Mutational analysis of a minibinder against Meloidogyne adenine phosphoribosyltransferase

The target was adenine phosphoribosyltransferase from Meloidogyne.

Target sequence: MNENDLKQQIDSLIRSYPDFPSKGVLFRDVLPLFSNPTLVRSLCCYIANRYKNKIDLVAGLEARGFLFGPIIALELGIPFVPVRKSGKLPGPVISASYQKEYGKDVFEVQQDALSAGQRVLIVDDLLGMLRGETLMSLIFVTEGI

Starting minibinder: EEEEEEEEELKELYQFMMRLNAIYVIAAALGKVDQEELNKYLNEYIKKLIALDSQEEREELVEEFAEFLIEKAKQ

The predicted pose of the binder on its target:
């Protein structure tokens, strides 16, 4: 299944809610996609095949990255690492800081979850695809950072 | 009314800020770039993000940050 066929099938399942949560916003609800396990599998296999032998683990962002990230990781047979909002992970963490007036949350990852030289696929969501961008608009690979 | 508009603008920026945040913590965990240097870059990109008006520009900036950190890690 190619990228255009995937976009069309996904778009047919996505529900749109105008003016939610506020006026002028078009909210795209991806949750109905998970009523179609064949399509979810096709999407995750497509993504996995693009990164086969190119990545060492998948890092998924809370919360929608937790839906797709583990499936991609399982298809590739590699580890999945959750990236969570502060205060949700036990043990030593790495976190960012920025001025709190822009938001109360920061992401954290456990300090021992990654090692130098690993190639990481970061997974968030699919909203870029709905605007005609590539299927993987918010996913990147750290080539040995 | 003014508070409500400011809250809506901050909510729209929030997701992009969290994406920059995620790229930062992964880069820091990989350990190739000094963490204080990474934090400086994160804050610079947050300022750029706030100055942008369109979602397309903000999405491009997030991708730019990732590419920038990859380049720094090669040094």
């Amino acid at each position: 299944m190619n990228e255009n066929d995937l976009k069309q099938q996904i778009d047919s399942l996505i529900r749109s809610y105008p003016d939610f949560p506020s006026k002028g916003v078009l909210f795209r609800d991806v949750l109905p996609l998970f009523s179609n396990p064949t399509l979810v599998r096709s999407l995750c296999c497509y993504i996995a095949n693009r990164y086969k032998n190119k990545i060492d683990l998948v890092a998924g962002l809370e919360a929608r990255g937790f839906l797709f990230g583990p499936i991609i990781a399982l298809e590739l047979g590699i580890p999945f690492v959750p990236v969570r909002k502060s205060g949700k992970l036990p043990g030593p963490v790495i976190s960012a800081s920025y001025q709190k007036e822009y938001g109360k949350d920061v992401f954290e990852v456990q300090q021992d979850a990654l090692s130098a030289g690993q190639r990481v696929l970061i997974v968030d969501d699919l909203l870029g695809m709905l605007r005609g961008e590539t299927l993987m608009s918010l996913i990147f690979v750290t080539e040995g950072i | 009314e003014e508070e409500e508009e400011e809250e809506e603008e901050l909510k729209e920026l929030y997701q992009f800020m969290m994406r920059l945040n995620a790229i930062y913590v992964i880069a820091a965990a990989l350990g190739k770039v000094d963490q204080e240097e990474l934090n400086k870059y994160l804050n610079e990109y947050i300022k750029k993000l706030i100055a942008l008006d369109s979602q397309e520009e903000r999405e491009e900036l997030v991708e730019e940050f990732a590419e920038f950190l990859i380049e720094k890690a090669k040094q």

All structures and effects on binding described here were estimates from a structure prediction model, presumably reasonable but never measured.

1. The first mutant carried E8->S/L30->Y, both in binder helix 1. E8 had no consistent contact with the target, whereas L30 lay against target L114, Q118, V120 and I145. The mutant ranked worse, and the starting design remained the current lead. The model could not place the mutant reliably, so there were no new contacts to interpret. A tyrosine ring may have fitted poorly where leucine had been, but the two mutations were not separated.

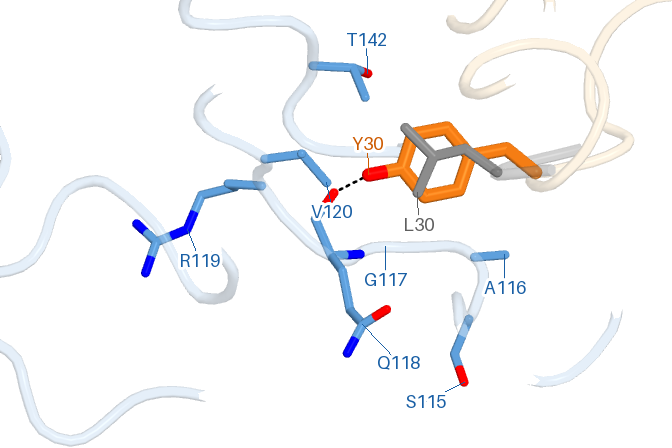
Binder mutation L30->Y near target Q118, V120 and T142, with the old side chain in gray, the new one in orange and target residues in blue. The close-ups each come from a single predicted structure, whose polar contacts are dashed; the description keeps to bonds found in a majority of the models.

2. Y14->E/N21->E introduced two acids into helix 1. Y14 had touched target G103 and hydrogen-bonded to D105, while N21 had contacted target V106 and bonded to the backbone of F107. Computed binding went up, and this mutant became the current lead. E14 only grazed target Y102, but E21 kept the contacts of the asparagine and also reached target A96 and Y98, hydrogen-bonding to the latter. The longer side chain at 21 offered a plausible explanation, although a contribution from position 14 could not be excluded.

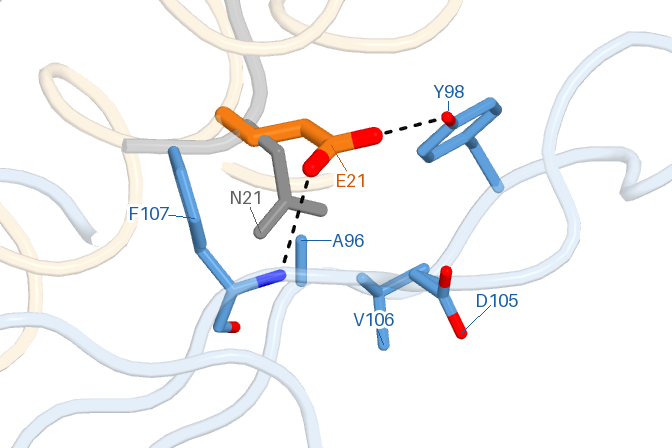
Binder mutation N21->E among target A96, Y98, V106 and F107.

3. In I26->Q/L69->V, the helix 1 isoleucine had occupied a hydrophobic patch formed by target A59, L114, V120 and I122, and the helix 3 leucine had no regular target partner. The pair was predicted to weaken binding greatly and was discarded. No dependable bound arrangement emerged. Burying an amide among aliphatic side chains was a likely cost, though the smaller residue at 69 might also have disturbed the binder's own packing.

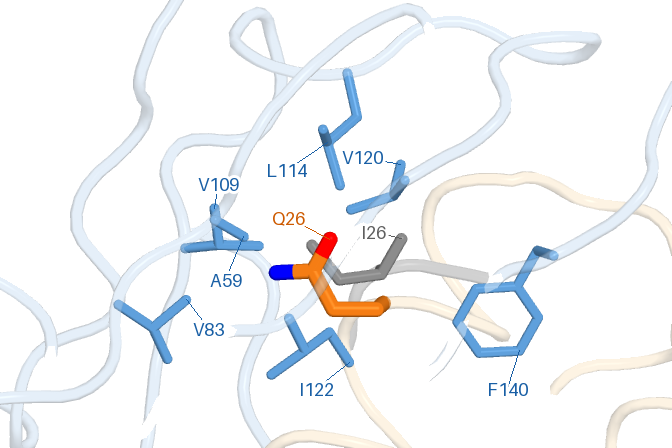
Binder mutation I26->Q with target A59, L114, V120 and I122.

4. M18->E/A27->L altered helix 1, where M18 had rested on target F107 and A27 had made no lasting contact. By the model, the mutant was less likely to bind than the current lead and was not kept. E18 formed a salt bridge with target K85, and L27 brushed target T142. The binder also shifted, so that its M17 left target Y98 and Y102 and its I26 left target V120. The new ion pair apparently did not repay the lost packing, and either mutation could have caused the shift.

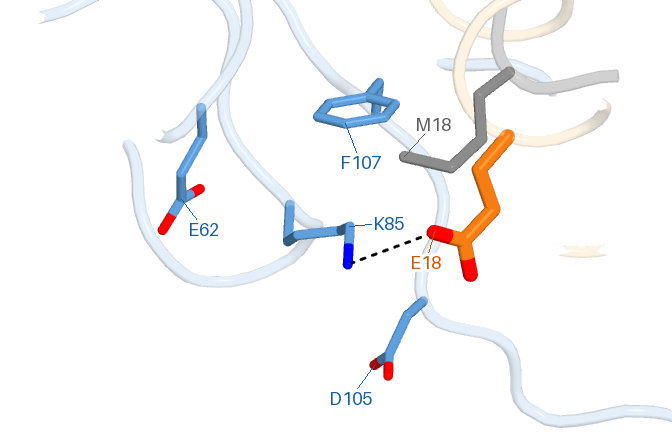
Binder mutation M18->E beside target E62, K85, D105 and F107.

5. M18->K changed only the methionine that lay on target F107. It was predicted to be beneficial and was carried forward. K18 preserved the F107 contact and added a hydrogen bond to the backbone of target D105, while binder A66 came to rest on target F140. Lysine probably suited this site because its methylene groups could pack much as methionine did while its amine reached a polar partner. The nearby target acids E62 and D105 may also have favored it over glutamate.

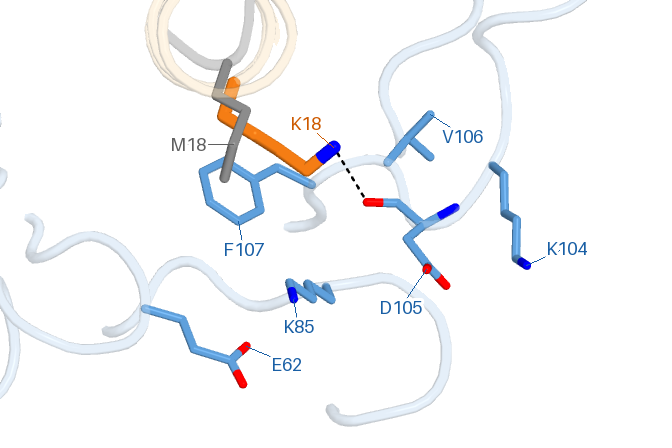
Binder mutation M18->K with target E62, K85, D105 and F107.

6. E21->N/L30->K/L69->I combined two helix 1 mutations with one in helix 3. E21 had engaged target A96, Y98, V106 and F107, L30 had touched target L114, Q118, V120 and T142, and L69 had no stable contact. Computed binding fell sharply, leaving the current lead in place. N21 retained only target F107, and I69 stayed off the interface. K30 hydrogen-bonded to target T142 and to nearby loop backbone, but binder K18 lost its bond to target D105. Undoing the extension at 21 may have mattered, and the added hydrogen bonds at 30 did not rescue the combination.

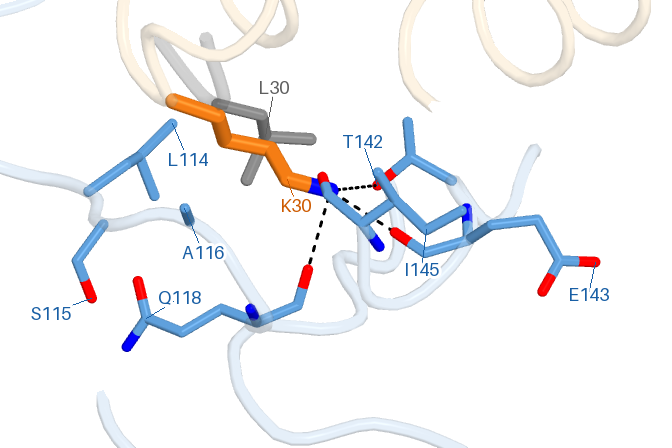
Binder mutation L30->K among target S115, A116, Q118, T142, E143 and I145.

7. I70->M/K74->R lay in helix 3, where I70 had contacted target F140 and K74 had contacted target E143. The pair was predicted to be neutral and was not adopted. M70 lay against target T142 and E143 instead of F140, and R74 formed a salt bridge with E143. An ion pair on a loop may have gained little because water competes well for exposed charges.

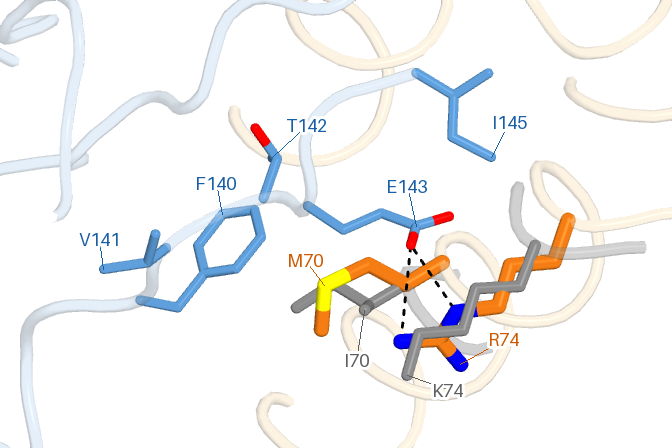
Binder mutations I70->M/K74->R near target F140, T142 and E143.

8. L30->H/K32->F placed rings at the end of helix 1 and in the following loop. L30 had met target L114, Q118, V120 and T142, and K32 had leaned on target I145. The mutant ranked worse than the current lead and was set aside. H30 hydrogen-bonded to target T142 and the Q118 backbone but gave up V120, while F32 remained on target I145. Binder I26 also lost target A59, suggesting a poorer fit in the hydrophobic patch.

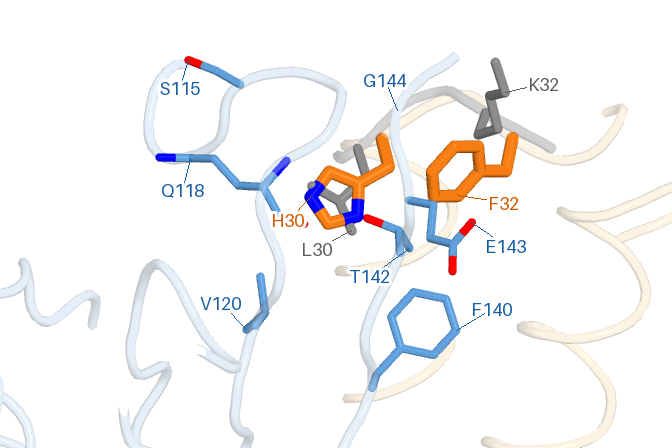
Binder mutations L30->H/K32->F with target Q118, V120, F140 and T142.

9. E8->V/K32->F paired the same loop mutation with one early in helix 1. In the current lead, E8 touched target V25 and K32 touched target I145. Computed binding was essentially unchanged, and neither mutation was retained. V8 had no persistent partner, and F32 settled on target F140 and V141 as binder A66 lost F140, perhaps an even exchange. The tolerance of F32 here hinted that histidine had been the liability in mutant 8.

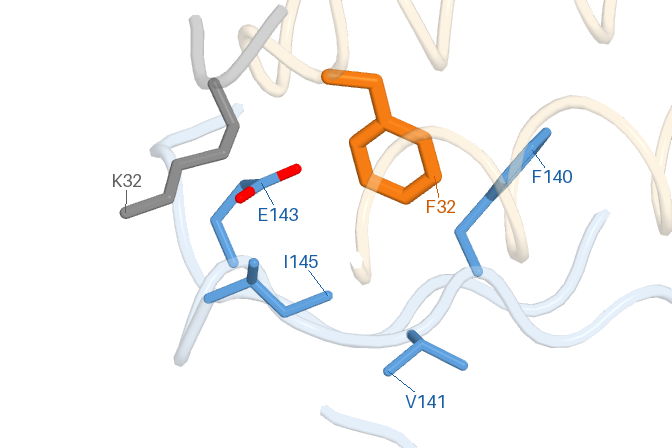
Binder mutation K32->F beside target F140, V141 and I145.

10. A29->I/V62->E/A73->M enlarged two alanines and added a charge. A29 in helix 1 had sat against target L114, while in helix 3 V62 had skimmed target L138 and A73 had met target I145. The combination was predicted to be strongly deleterious and was dropped. I29 additionally reached target I94 and V109, M73 moved to target F140 and T142, and E62 found no regular partner. However, binder K18, E21 and I26 all lost contacts, so the added bulk may have unseated helix 1. No single mutation could be blamed.

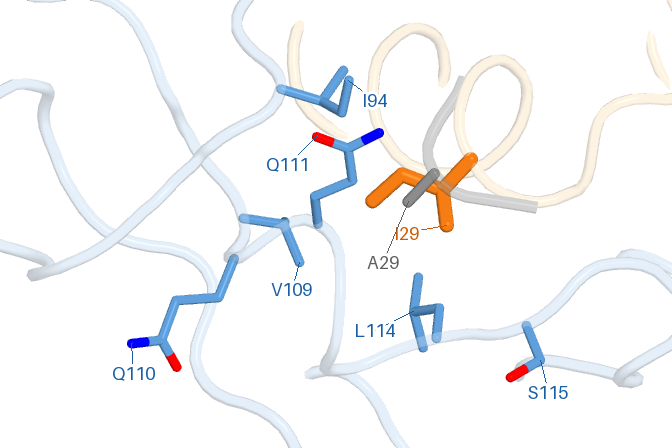
Binder mutation A29->I facing target I94, V109 and L114.

11. A27->S added a hydroxyl at a helix 1 position with no consistent target contact. The mutant ranked about level with the current lead, which was retained. S27 made only glancing contact with target I145, and was presumably too peripheral for so small a change to matter.

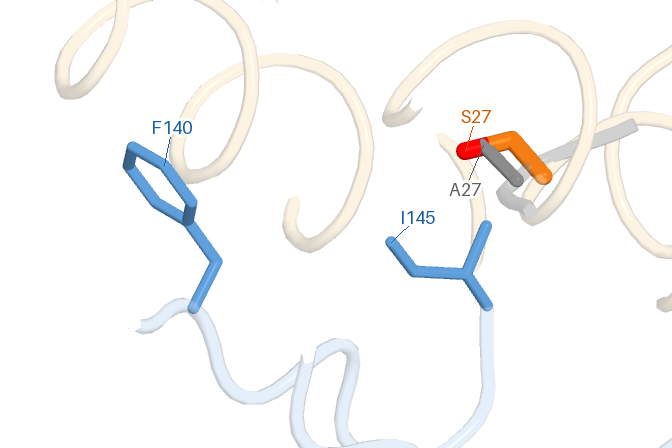
Binder mutation A27->S near target F140 and I145.

12. A28->D/A29->S made two adjacent helix 1 residues polar. A28 had lightly touched target I94, and A29 had rested on target L114. By the model, the mutant was far less likely to bind, and it was not carried forward. D28 lay against I94 and S29 against L114, while binder E21 lost its packing with target F107 and binder I26 lost target A59. Polar groups probably paid a desolvation cost against these aliphatic residues, and both replacements also favor a helix less than alanine does.

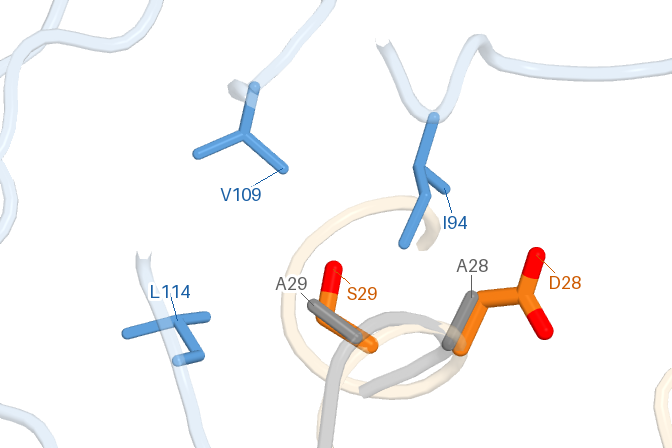
Binder mutations A28->D/A29->S with target I94, V109 and L114.

13. L42->W/K74->R replaced a helix 2 leucine that had contacted target Y98 and the helix 3 lysine beside target E143. Computed binding went down, and the current lead stood. W42 stayed on Y98 and R74 again paired with E143, but binder K18 lost its bond to target D105 and approached the like charge of target K85. Because R74 had been tolerated in mutant 7, the bulky tryptophan was the likelier cause.

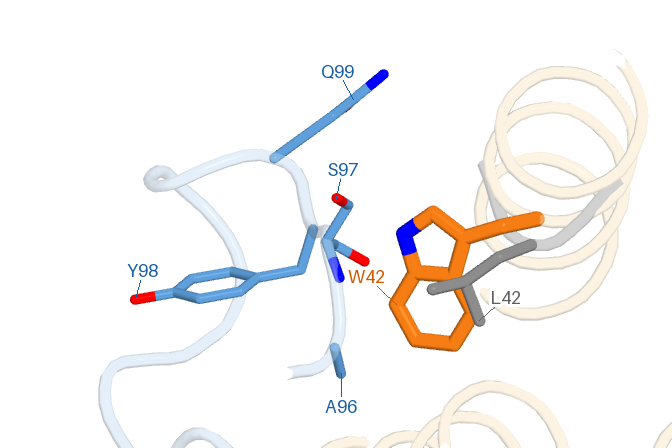
Binder mutation L42->W alongside target A96, S97, Y98 and Q99.

14. E21->Q/L30->Q/I70->T introduced three neutral polar residues. In helix 1, E21 had hydrogen-bonded to target Y98 and the F107 backbone, and L30 had contacted target L114, Q118, V120 and T142. I70 in helix 3 had lain on target F140. The mutant was predicted to strengthen binding and became the current lead. Q21 bonded to the backbone of target D105 and F107, Q30 bonded to that of target S115 and Q118, and T70 touched target E143. Binder K18 exchanged its D105 bond for one to the target E62 backbone and gained target L61. An amide can both donate and accept hydrogen bonds, which may explain why glutamine suited exposed backbone, although the three effects were not isolated.

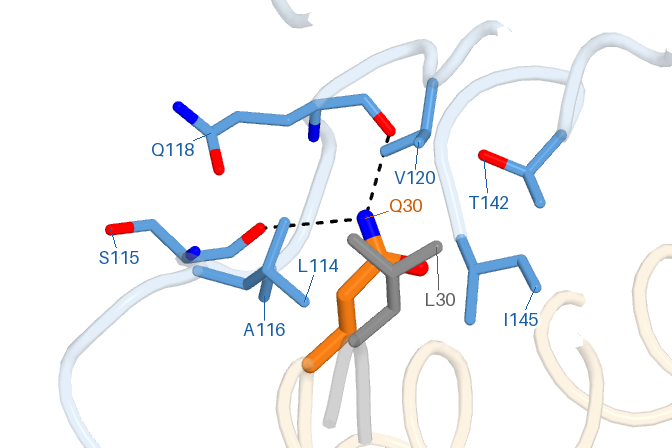
Binder mutation L30->Q among target L114, S115, Q118 and I145.

15. A29->Y alone replaced the helix 1 alanine that faced target L114. It ranked far worse than the current lead and was rejected. Y29 contacted target I94, Q111, L114 and S115 and hydrogen-bonded to the L114 backbone. Meanwhile, binder M17, V25 and A28 lost target Y98, E108 and I94, respectively. As in mutant 10, a large residue here seemed to gain local contacts at the expense of the fit along the helix.

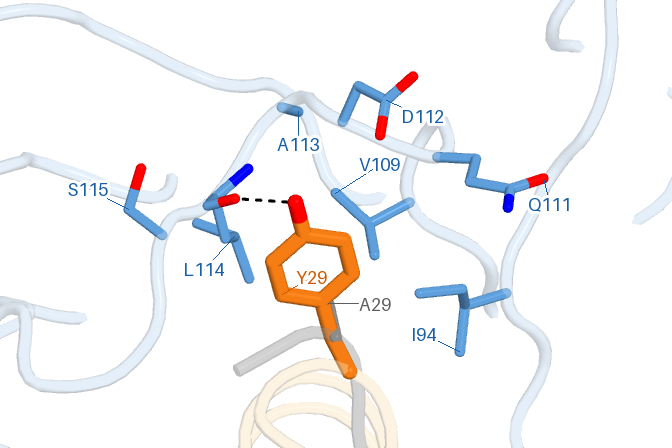
Binder mutation A29->Y with target I94, Q111, L114 and S115.

16. K11->Y/V25->L changed two helix 1 residues. K11 had scarcely reached target V25, whereas the binder's own V25 had lain across target I94, S95, A96, E108 and V109. Computed binding rose, and both mutations entered the current lead. Y11 packed against target P21 and V25, and L25 added target F107 to the valine's partners. Binder E4 and E7 also engaged target K23, and binder R19 gained a salt bridge with target D125. Fuller hydrophobic packing at 25, anchoring of the target loop around K23, or both could have accounted for the gain.

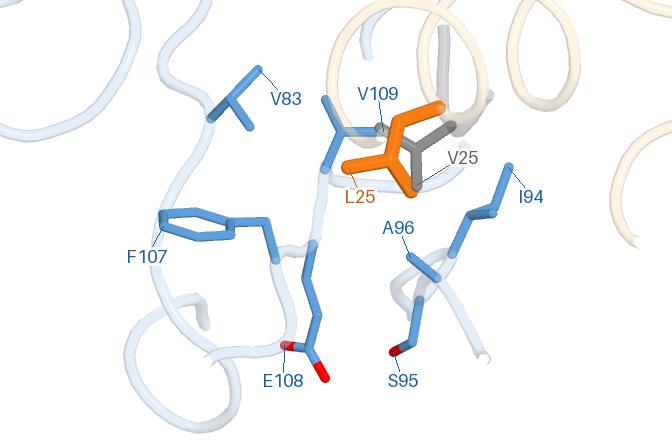
Binder mutation V25->L against target I94, S95, A96, F107 and V109.

17. Q30->R replaced the helix 1 glutamine that had hydrogen-bonded to the backbone of target S115 and Q118. The mutation was predicted to be neutral, so glutamine was kept. R30 bonded to the backbone of target Q118, T142 and E143, apparently trading one set of polar contacts for a comparable one. Positive charge at 30 was therefore unlikely to be the whole explanation for mutant 6.

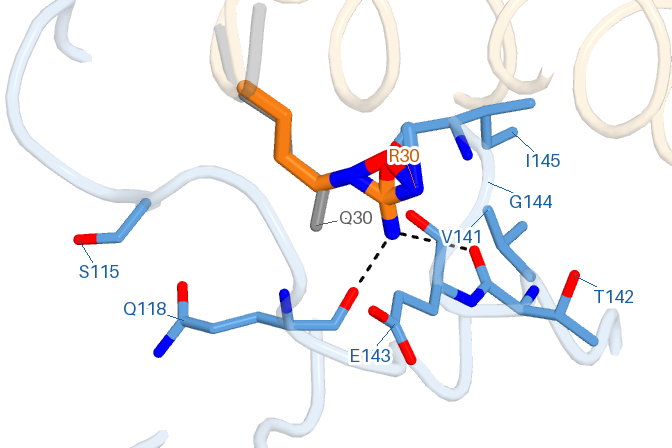
Binder mutation Q30->R near target S115, Q118, T142 and E143.

18. A22->Q/Q35->S altered a helix 1 alanine that had nestled against target L61 and I122 and a helix 2 glutamine in marginal contact with target I94. The pair was predicted to weaken binding severely and was not retained. Q22 touched the same residues as the alanine, and S35 had no steady partner. Binder K18 lost both its bond to the target E62 backbone and its salt bridge with target D124. A larger polar residue in a tight hydrophobic site was the likely cause, though it was not tested alone.

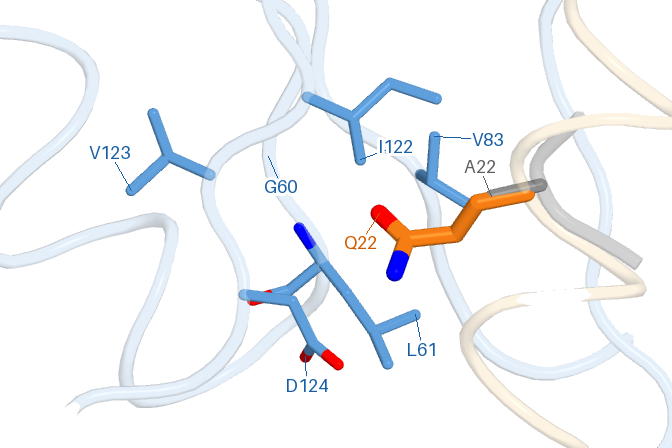
Binder mutation A22->Q beside target L61, I122 and D124.

The best design overall was mutant 16, which ranked far better than the starting design and had a confidently predicted interface. Relative to the start, it carried K11->Y/Y14->E/M18->K/N21->Q/V25->L/L30->Q/I70->T.

Final minibinder: EEEEEEEEELYELEQFMKRLQAIYLIAAAQGKVDQEELNKYLNEYIKKLIALDSQEEREELVEEFAEFLTEKAKQ

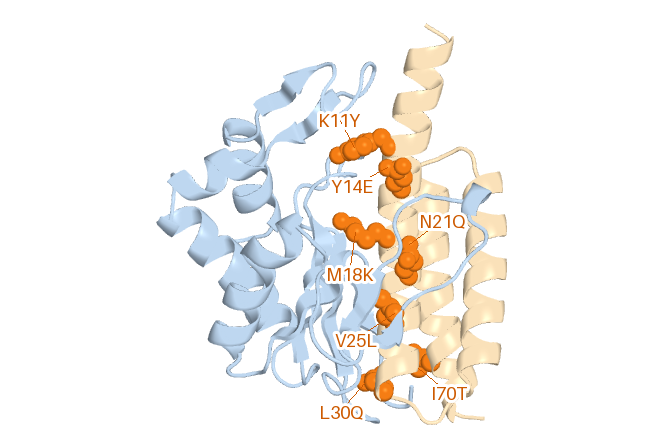
The final complex, with the target in pale blue, the binder in pale orange and side chains that differ from the start as orange spheres.

The predictions favored an interface carried by binder helix 1, with a closely fitted hydrophobic center. Leucine at 25 covered the target surface around I94, F107 and V109, and isoleucine at 26 lay among target L114, V120, I122 and V141. Alanine appeared preferable at 22, against target L61 and I122, and at 29, against target L114. Farther out, binder Y11 met target P21 and V25, and binder M17 and I46 packed with target Y98 and Y102.

Around this center, the model favored long polar side chains able to reach target backbone or acids: lysine at binder position 18, glutamine or glutamate rather than asparagine at 21, and glutamine or arginine at 30. Binder K18 and the unmutated R19 complemented the acidic target patch at D124 and D125. Of the retained mutations, only M18->K was tested alone.

The predictions argued against bulk or polarity at binder positions 22 and 29, polar residues at 26 and 28, an acid at 18, rings at 30 and tryptophan at 42, although only the cost of tyrosine at 29 was isolated. New local contacts tended not to improve computed binding when they disturbed the seating of helix 1 on the target.